# Shaping a minibinder for a plasmid pRiA4b Orf3-like protein

How can a small helical protein grip a surface that mixes acidic loops with oily side chains and a few positive charges? Covering nonpolar groups is generally favorable, but covering a charge costs energy unless it finds a partner. This is the problem facing a 75-residue minibinder against a bacterial plasmid pRiA4b Orf3-like domain-containing protein.

Target sequence: MSSFKLKLEELEVIVYSFKVALFYEKRIFRQIDMLGSQTLEDFHNVIFRAFDRFDEHLYSFYITQEAMKNIRKIVNSKEYSLPDEFDDNPFFPGKEKGNVTKTKIASLGLKEKEKLYYLFDFGDEWWHEITLLSTYNTKDETGFPKITKKASDSPDQYEYYEEE

Starting binder: RYPGLRLAFYLSDENREKIIKALRDLDERGLYTKEDALRYIKENFDSFVYSYFYKSLDSPRFLPRALRFYRENYR

Modelled complex:
Amino acid sequence: MSSFKLKLEELEVIVYSFKVALFYEKRIFRQIDMLGSQTLEDFHNVIFRAFDRFDEHLYSFYITQEAMKNIRKIVNSKEYSLPDEFDDNPFFPGKEKGNVTKTKIASLGLKEKEKLYYLFDFGDEWWHEITLLSTYNTKDETGFPKITKKASDSPDQYEYYEEE
Amino acid sequence: RYPGLRLAFYLSDENREKIIKALRDLDERGLYTKEDALRYIKENFDSFVYSYFYKSLDSPRFLPRALRFYRENYR
């Protein structure tokens, strides 16, 4: 008789545990667990909720693997975003952008302690440093993406602005 | 104060000068809405400048903050 039951118990998937911190205020961070089969668009959606944002904007991910302190270097790294009409703009230096709706977390090839960056809102420039903290296996794929920690309150998405 | 300085960090000198010129033109002409700004820039600047403003003006606070940065640093 085949080991049908044993094969079912061997169906595990990898969970990726991330730290997502505000680039300019790294004490404000979230920890988020994601399945390898989930996409960068799924990652955006959970980050958006984790920082209590309410107004959607354009966003991008930049895959650097290394820590970077220079935004200029970050924006020259491999970029993933929603497709738009400017993907092949000949005046903007860069390469073909990846598509966040089709890019799975597992396909990024991240190792523990490696980094990527997330820009939310090209006008207000909410930058985030994302670190892969660890991976683990699970047989239970429900409940992901999961926010597992919130450190400090997130700043309001829009601050009151005063003119002098 | 949030990131009016992004213009200075992300661009080559040539492209940064184009962005600053675009901001100057908008300020001098009183073109302070997304629609008016994008129309003017599409007609008067190259596709790089247009795409930059198109993406940035998705955020309602971009133009006031960028003009403030321009006025404080270049006018």
């Amino acid at each position: 008789m085949s080991s049908f039951k044993l094969k079912l118990e061997e169906l595990e998937v990898i969970v990726y545990s991330f730290k997502v911190a505000l680039f300019y205020e790294k004490r404000i961070f979230r920890q988020i667990d994601m399945l390898g089969s989930q996409t960068l668009e799924d990652f955006h959606n959970v980050i958006f909720r984790a920082f209590d944002r309410f107004d959607e904007h354009l966003y991008s991910f930049y895959i650097t693997q290394e820590a970077m302190k220079n935004i200029r270097k970050i924006v020259n790294s491999k970029e993933y975003s929603l497709p738009d009409e400017f993907d092949d703009n000949p005046f903007f230096p860069g390469k073909e952008k990846g598509n966040v709706t089709k890019t799975k977390i597992a396909s990024l090839g991240l190792k523990e302690k490696e980094k990527l960056y997330y820009l939310f809102d090209f006008g207000d420039e909410w930058w985030h440093e994302i670190t892969l903290l660890s991976t683990y296996n699970t047989k239970d794929e429900t409940g992901f993406p999961k926010i597992t920690k919130k450190a400090s309150d997130s700043p309001d998405q829009y601050e009151y602005y005063e003119e002098e | 104060r949030y990131p009016g300085l992004r213009l200075a960090f992300y661009l080559s000198d040539e492209n940064r000068e184009k962005i600053i010129k675009a901001l100057r033109d908008l300020d001098e002409r009183g073109l302070y809405t997304k629609e008016d700004a994008l129309r003017y820039i599409k007609e008067n600047f190259d596709s790089f400048v247009y795409s930059y403003f198109y993406k940035s003006l998705d955020s309602p606070r971009f133009l006031p903050r960028a003009l403030r940065f321009y006025r404080e640093n270049y006018r």

Every structure and outcome here comes from computer prediction, with nothing measured in a laboratory. Each design is built from the running best and compared with it, beginning with the starting binder.

## Design 1: S56P and R65L

Q: What happens with S56P in binder helix 4 and R65L in helix 5?

A: Predicted affinity is lower, and both are dropped. Ser56 only grazes target Phe122 and Gly123, while Arg65 forms a salt bridge with target Asp124. The variant cannot be placed reliably. Leucine cannot make that bridge and proline tends to disrupt helices, so either could be responsible.

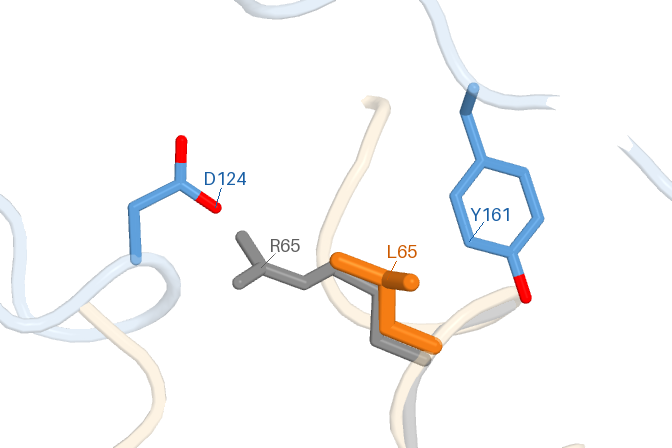
R65L near target Asp124 and Tyr161, overlaid on the earlier pose, with the old side chain gray, the new one orange and target residues blue. The close-ups each come from a single predicted structure, whose polar contacts are dashed; some don't hold up in repeat predictions, and the text doesn't count them.

## Design 2: S59Y

Q: How does S59Y, in the loop after binder helix 4, fare?

A: It lowers predicted affinity and is discarded. Ser59 hydrogen-bonds to target Asp121 and Asp124 and rests against Gly123. With tyrosine, the pose is uncertain. The ring is probably too bulky for a spot that suits a small hydroxyl.

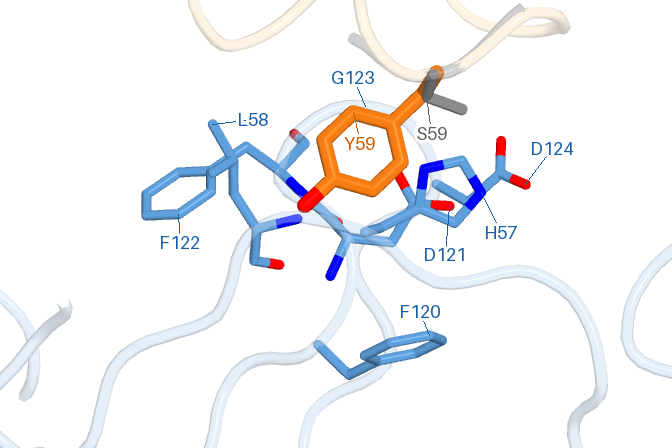
S59Y overlaid on the earlier pose, near target Asp121, Gly123 and Asp124.

## Design 3: K55E

Q: What follows from reversing a charge in binder helix 4 with K55E?

A: Predicted affinity falls, so lysine stays. Lys55 lies against target Phe122, close to the like charge of target Lys97. Glutamate might seem to relieve that repulsion, yet no dependable pose emerges. The acidic wider surface may matter more than one positive neighbor.

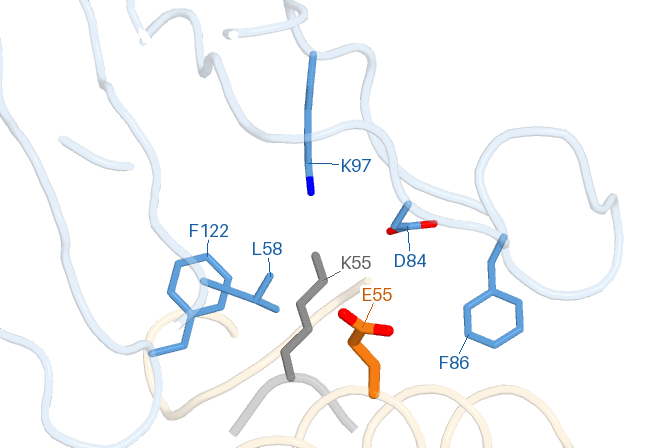
K55E with target Asp84, Lys97 and Phe122.

## Design 4: S56E

Q: What does S56E do in binder helix 4?

A: The result is lower predicted affinity, and serine remains. Ser56 just brushes target Phe122 and Gly123, and the glutamate variant has no trustworthy placement. Repulsion is plausible, since acidic residues flank that pair in the target's loop.

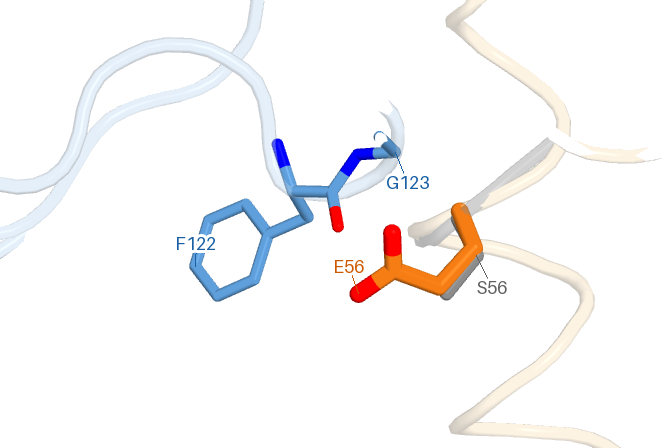
S56E overlaid on the earlier pose, beside target Phe122 and Gly123.

## Design 5: K55R

Q: What is the effect of K55R in binder helix 4?

A: Predicted affinity is higher, making this the running best. Arginine keeps lysine's contact with target Phe122, adds target Leu58 and Pro90, and forms a salt bridge with target Glu79. Its longer reach and broad charged tip seem to outweigh both the continued closeness of target Lys97 and the loss of binder Ser59's hydrogen bond to target Asp124.

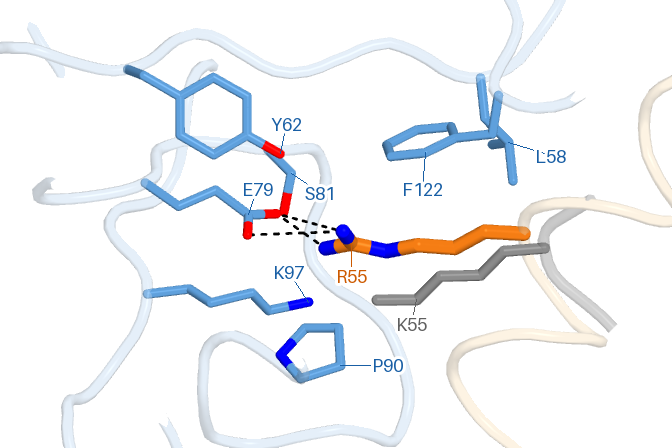
K55R among target Leu58, Glu79, Pro90, Lys97 and Phe122.

## Design 6: L7H

Q: How does L7H in binder helix 1 compare?

A: Predicted affinity is much lower, and leucine is retained. Both residues touch target Phe91 and Glu125 and bond to Glu125 through their backbone. Histidine even adds a hydrogen bond to Glu125. Elsewhere, binder Arg6 gains target Tyr24, while binder Tyr52 loses target Phe91. The extra bond probably cannot repay putting a polar ring in oily surroundings.

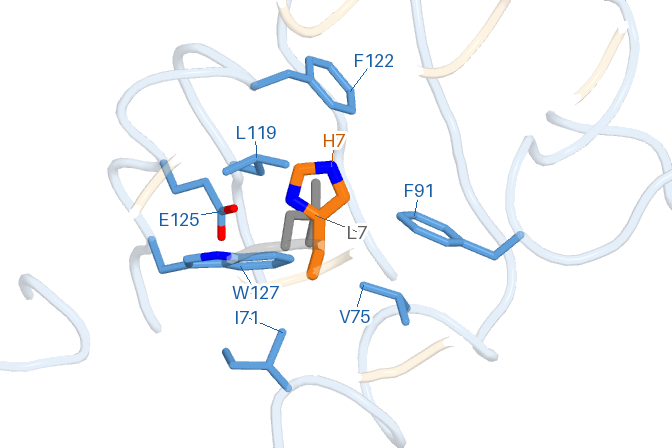
L7H with target Ile71, Val75, Phe91 and Glu125.

## Design 7: Y2H and R6H

Q: What comes of Y2H in the binder's opening loop with R6H in helix 1?

A: Predicted affinity is about the same, and neither is adopted. Tyr2 has no stable contact, and His2 merely skims target Asp124. His6 leans on target Glu125 and makes a backbone hydrogen bond to it, where Arg6 in the running best hardly reaches it. Binder Phe48 gains target Phe91, but binder Leu7 loses it and Arg55 leaves target Pro90. These shifts may cancel.

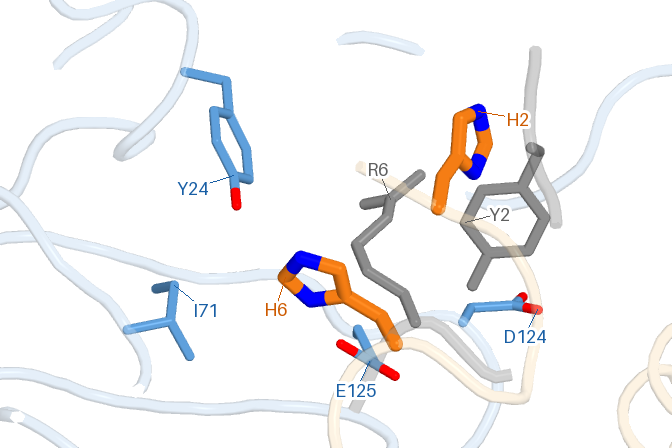
Y2H and R6H near target Asp124 and Glu125, with the old binder overlaid on the new pose.

## Design 8: R1K

Q: What about R1K at the binder's N-terminus?

A: Predicted affinity is essentially unchanged, so arginine stays. Arg1 lightly touches target Glu163 and Glu164, while lysine has no lasting partner. Swapping one positive residue for another at a chain end apparently matters little.

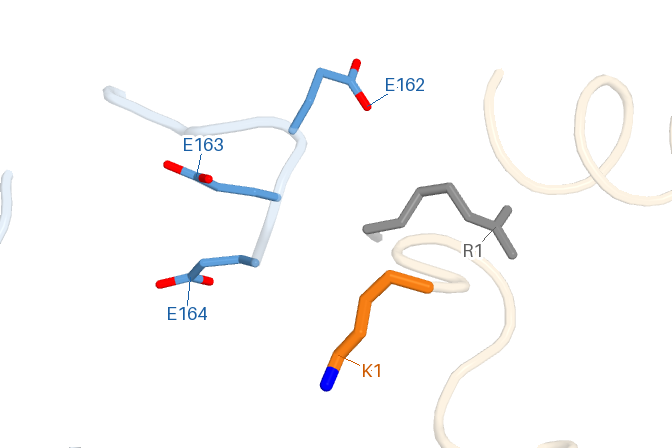
R1K near target Glu162, Glu163 and Glu164.

## Design 9: Y54D

Q: Where does Y54D in binder helix 4 lead?

A: To much lower predicted affinity, and it is set aside. Tyr54 lies against target Leu58 and Phe86, whereas the aspartate variant finds no convincing pose. A short, charged side chain likely makes a poor cover for this nonpolar patch.

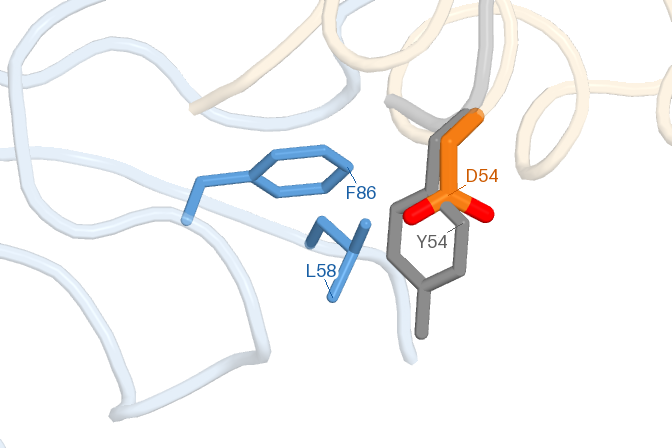
Y54D overlaid on the earlier pose, beside target Leu58 and Phe86.

## Design 10: N15E

Q: How does N15E in binder helix 2 turn out?

A: Predicted affinity rises, and Glu15 joins the running best. Asn15 has no consistent contact, but glutamate forms a salt bridge with target Arg72. Binder Phe48 also gains target Phe91, while binder Leu7 stops resting against target Glu125. An acid seems to suit this position because it faces one of the site's positive residues.

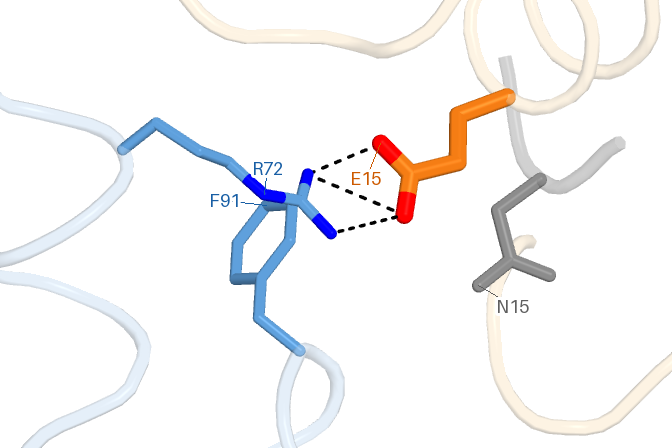
N15E with target Arg72 and Phe91.

## Design 11: R55N and D58V

Q: What happens when binder helix 4 carries R55N and D58V?

A: Predicted affinity drops sharply, and neither is kept. Arg55 pairs with target Glu79 and touches Pro90 and Phe122. Asp58 hydrogen-bonds to target His57 and the backbone of target Leu58. The variant's placement is unreliable. Asparagine lacks the charge and valine a polar side chain, but their effects cannot be separated.

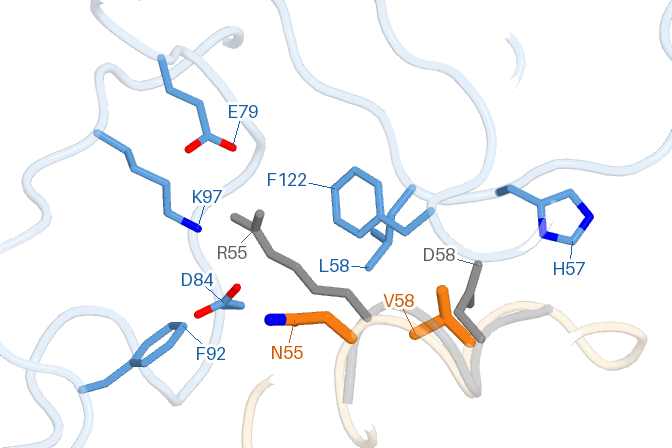
R55N and D58V with target His57, Leu58, Glu79 and Phe122.

## Design 12: Y54V and D58Q

Q: What do Y54V and D58Q do in the same helix?

A: They give much lower predicted affinity and are abandoned. Valine still touches target Phe86, as tyrosine does. Glutamine stays against target Leu58 but loses aspartate's hydrogen bonds to it and to target His57. The salt bridges of binder Glu15 and Arg55 also disappear, despite some new contacts elsewhere. Either the missing ring or the lost bonds could unsettle the interface.

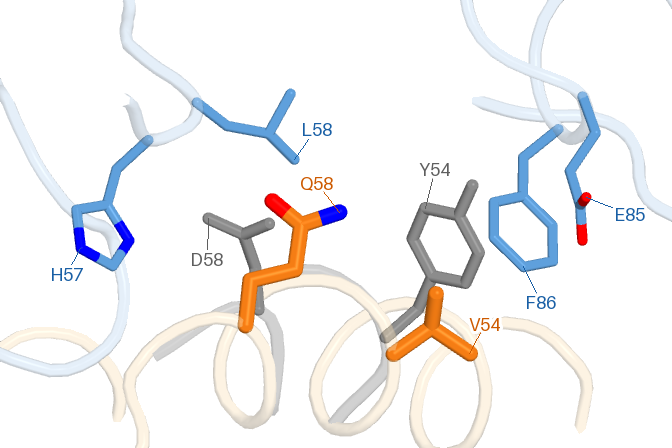
Y54V and D58Q with target His57, Leu58 and Phe86.

## Design 13: P3R and A8Y

Q: How do P3R in the binder's opening loop and A8Y in helix 1 fare?

A: Higher predicted affinity carries both into the running best. Pro3 scarcely meets target Asp124. Arg3 bonds to that residue's backbone, lies against it and target Trp126, and forms a salt bridge with target Glu162. Position 8 has no regular contact before or after, while binder Leu7 gains target Ile71 and Val75. Arginine suits this acidic edge, though neither substitution is tested alone.

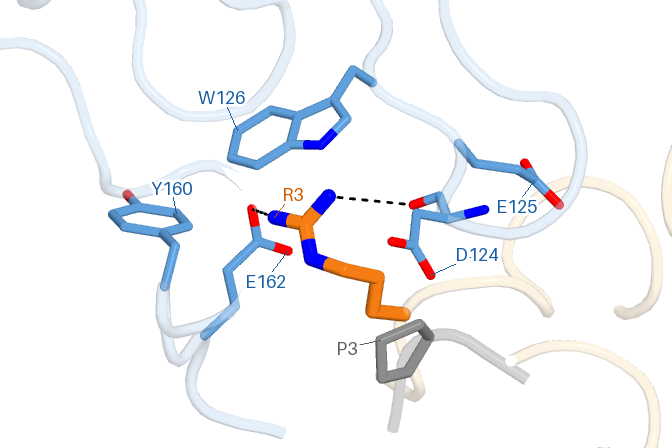
P3R with target Asp124, Trp126 and Glu162.

## Design 14: R1V and L7K

Q: What results from R1V at the binder's N-terminus with L7K in helix 1?

A: Predicted affinity is far lower, so both are rejected. Arg1 has no persistent contact here, whereas Leu7 nestles against target Ile71, Val75 and Phe91. No credible pose is found for the variant. Burying lysine's charge is the likelier cause, consistent with L7H, although valine's role is untested.

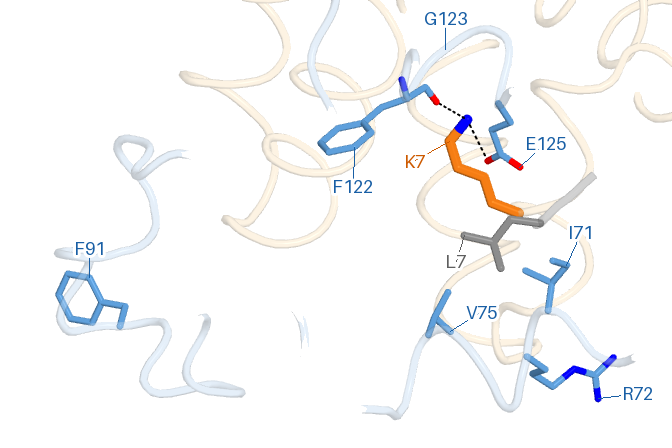
L7K among target Ile71, Val75 and Phe91.

## Design 15: G4F and S56R

Q: What is the effect of G4F in the binder's opening loop with S56R in helix 4?

A: This design has higher predicted affinity and becomes the running best. Phe4, like glycine, only grazes target Gly123, Asp124 and Glu125. Arg56 turns serine's faint touch on target Phe122 and Gly123 into close contact and adds a salt bridge with target Glu125, although binder Arg3, Arg6 and Arg55 each give up some contact. Together with S56E, this suggests a preference for positive charge at 56, but Phe4 may contribute.

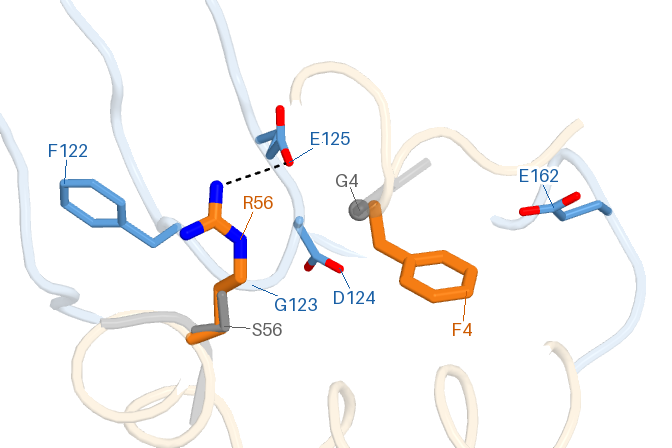
G4F and S56R along target Phe122, Gly123, Asp124 and Glu125.

## Design 16: F48M and S51Y

Q: How do F48M and S51Y in binder helix 4 compare?

A: Predicted affinity goes up, and both enter the running best. Met48 preserves phenylalanine's contact with target Phe91. Ser51 touches target Phe86 and Pro90, while Tyr51 also covers Asn89 and Phe91 and hydrogen-bonds to target Glu79 and Lys97. Binder Ser47, Tyr52 and Arg55 gain contacts too, and Arg56 loses one. A ring tipped with a hydroxyl seems well matched to this mixed surface, though methionine's share is unknown.

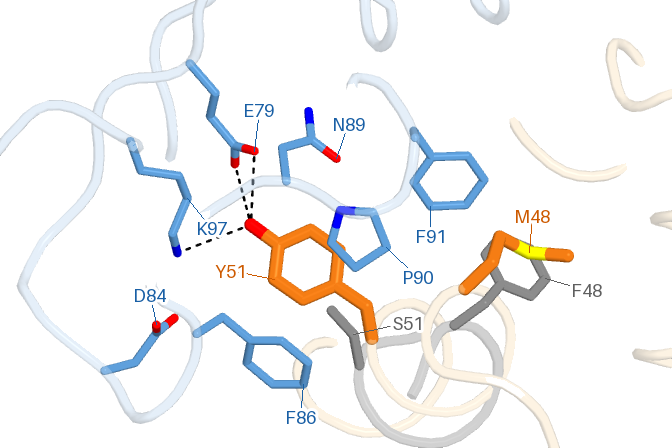
F48M and S51Y with target Glu79, Phe86, Pro90, Phe91 and Lys97.

## Design 17: L11I

Q: What does L11I do in the loop after binder helix 1?

A: Predicted affinity is lower, and leucine stays. Leu11 brushes target Arg72 and Phe91. Isoleucine sits more firmly against Arg72, but binder Tyr10 loses its hydrogen bond to the backbone of target Lys69. Branching closer to the main chain may nudge that neighbor out of place.

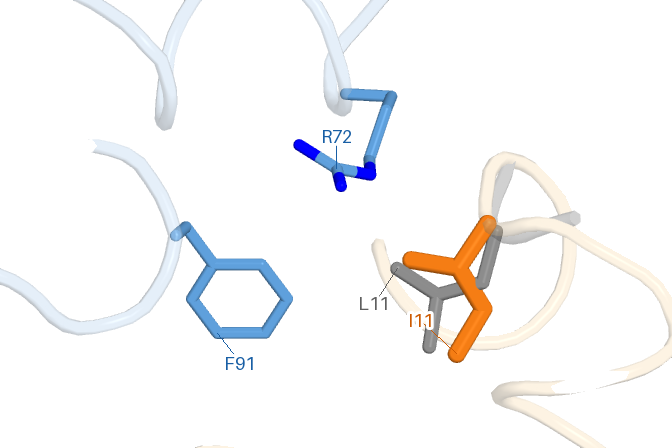
L11I beside target Arg72 and Phe91.

## The overall best

Design 16 is the overall best, with a confidently modelled interface and far higher predicted affinity than the start. It carries P3R, G4F, A8Y, N15E, F48M, S51Y, K55R and S56R.

Final binder: RYRFLRLYFYLSDEEREKIIKALRDLDERGLYTKEDALRYIKENFDSMVYYYFYRRLDSPRFLPRALRFYRENYR

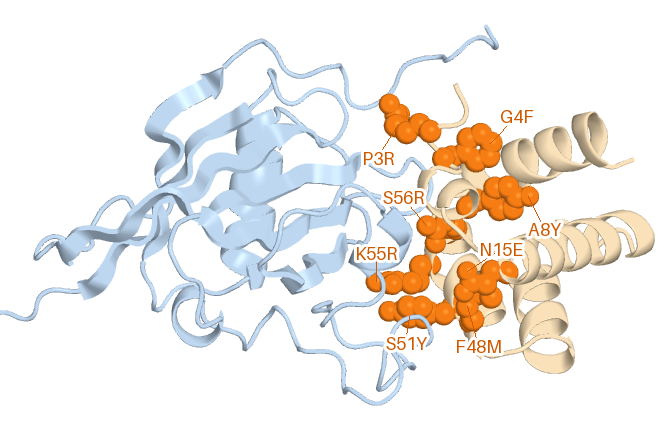
The whole final complex, with the target pale blue, the binder pale orange and side chains that differ from the start as orange spheres.

## What this target wants

The predictions favor nonpolar contact surrounded by well-matched charges. In binder helix 4, tyrosines at 51 and 54 cover target Phe86, with Tyr51 also reaching Phe91 and bonding to Glu79 and Lys97. Binder Leu7 supplies an oily side chain for target Ile71, Val75 and Phe91.

Among charges, they favor binder Arg55 facing target Glu79 and binder Glu15 facing target Arg72, each supported by a single substitution. Arginines at 3, 56 and 65 complement the acidic region around target Asp124 and Glu125, though that evidence comes from paired substitutions, as it does for Tyr51 and for retaining Asp58.

The predictions argue against polar or charged residues at binder position 7, acids at 54, 55 or 56, a bulky ring in place of Ser59, and isoleucine at 11. An added hydrogen bond or closer contact appears to help only when the side chain also suits its surroundings.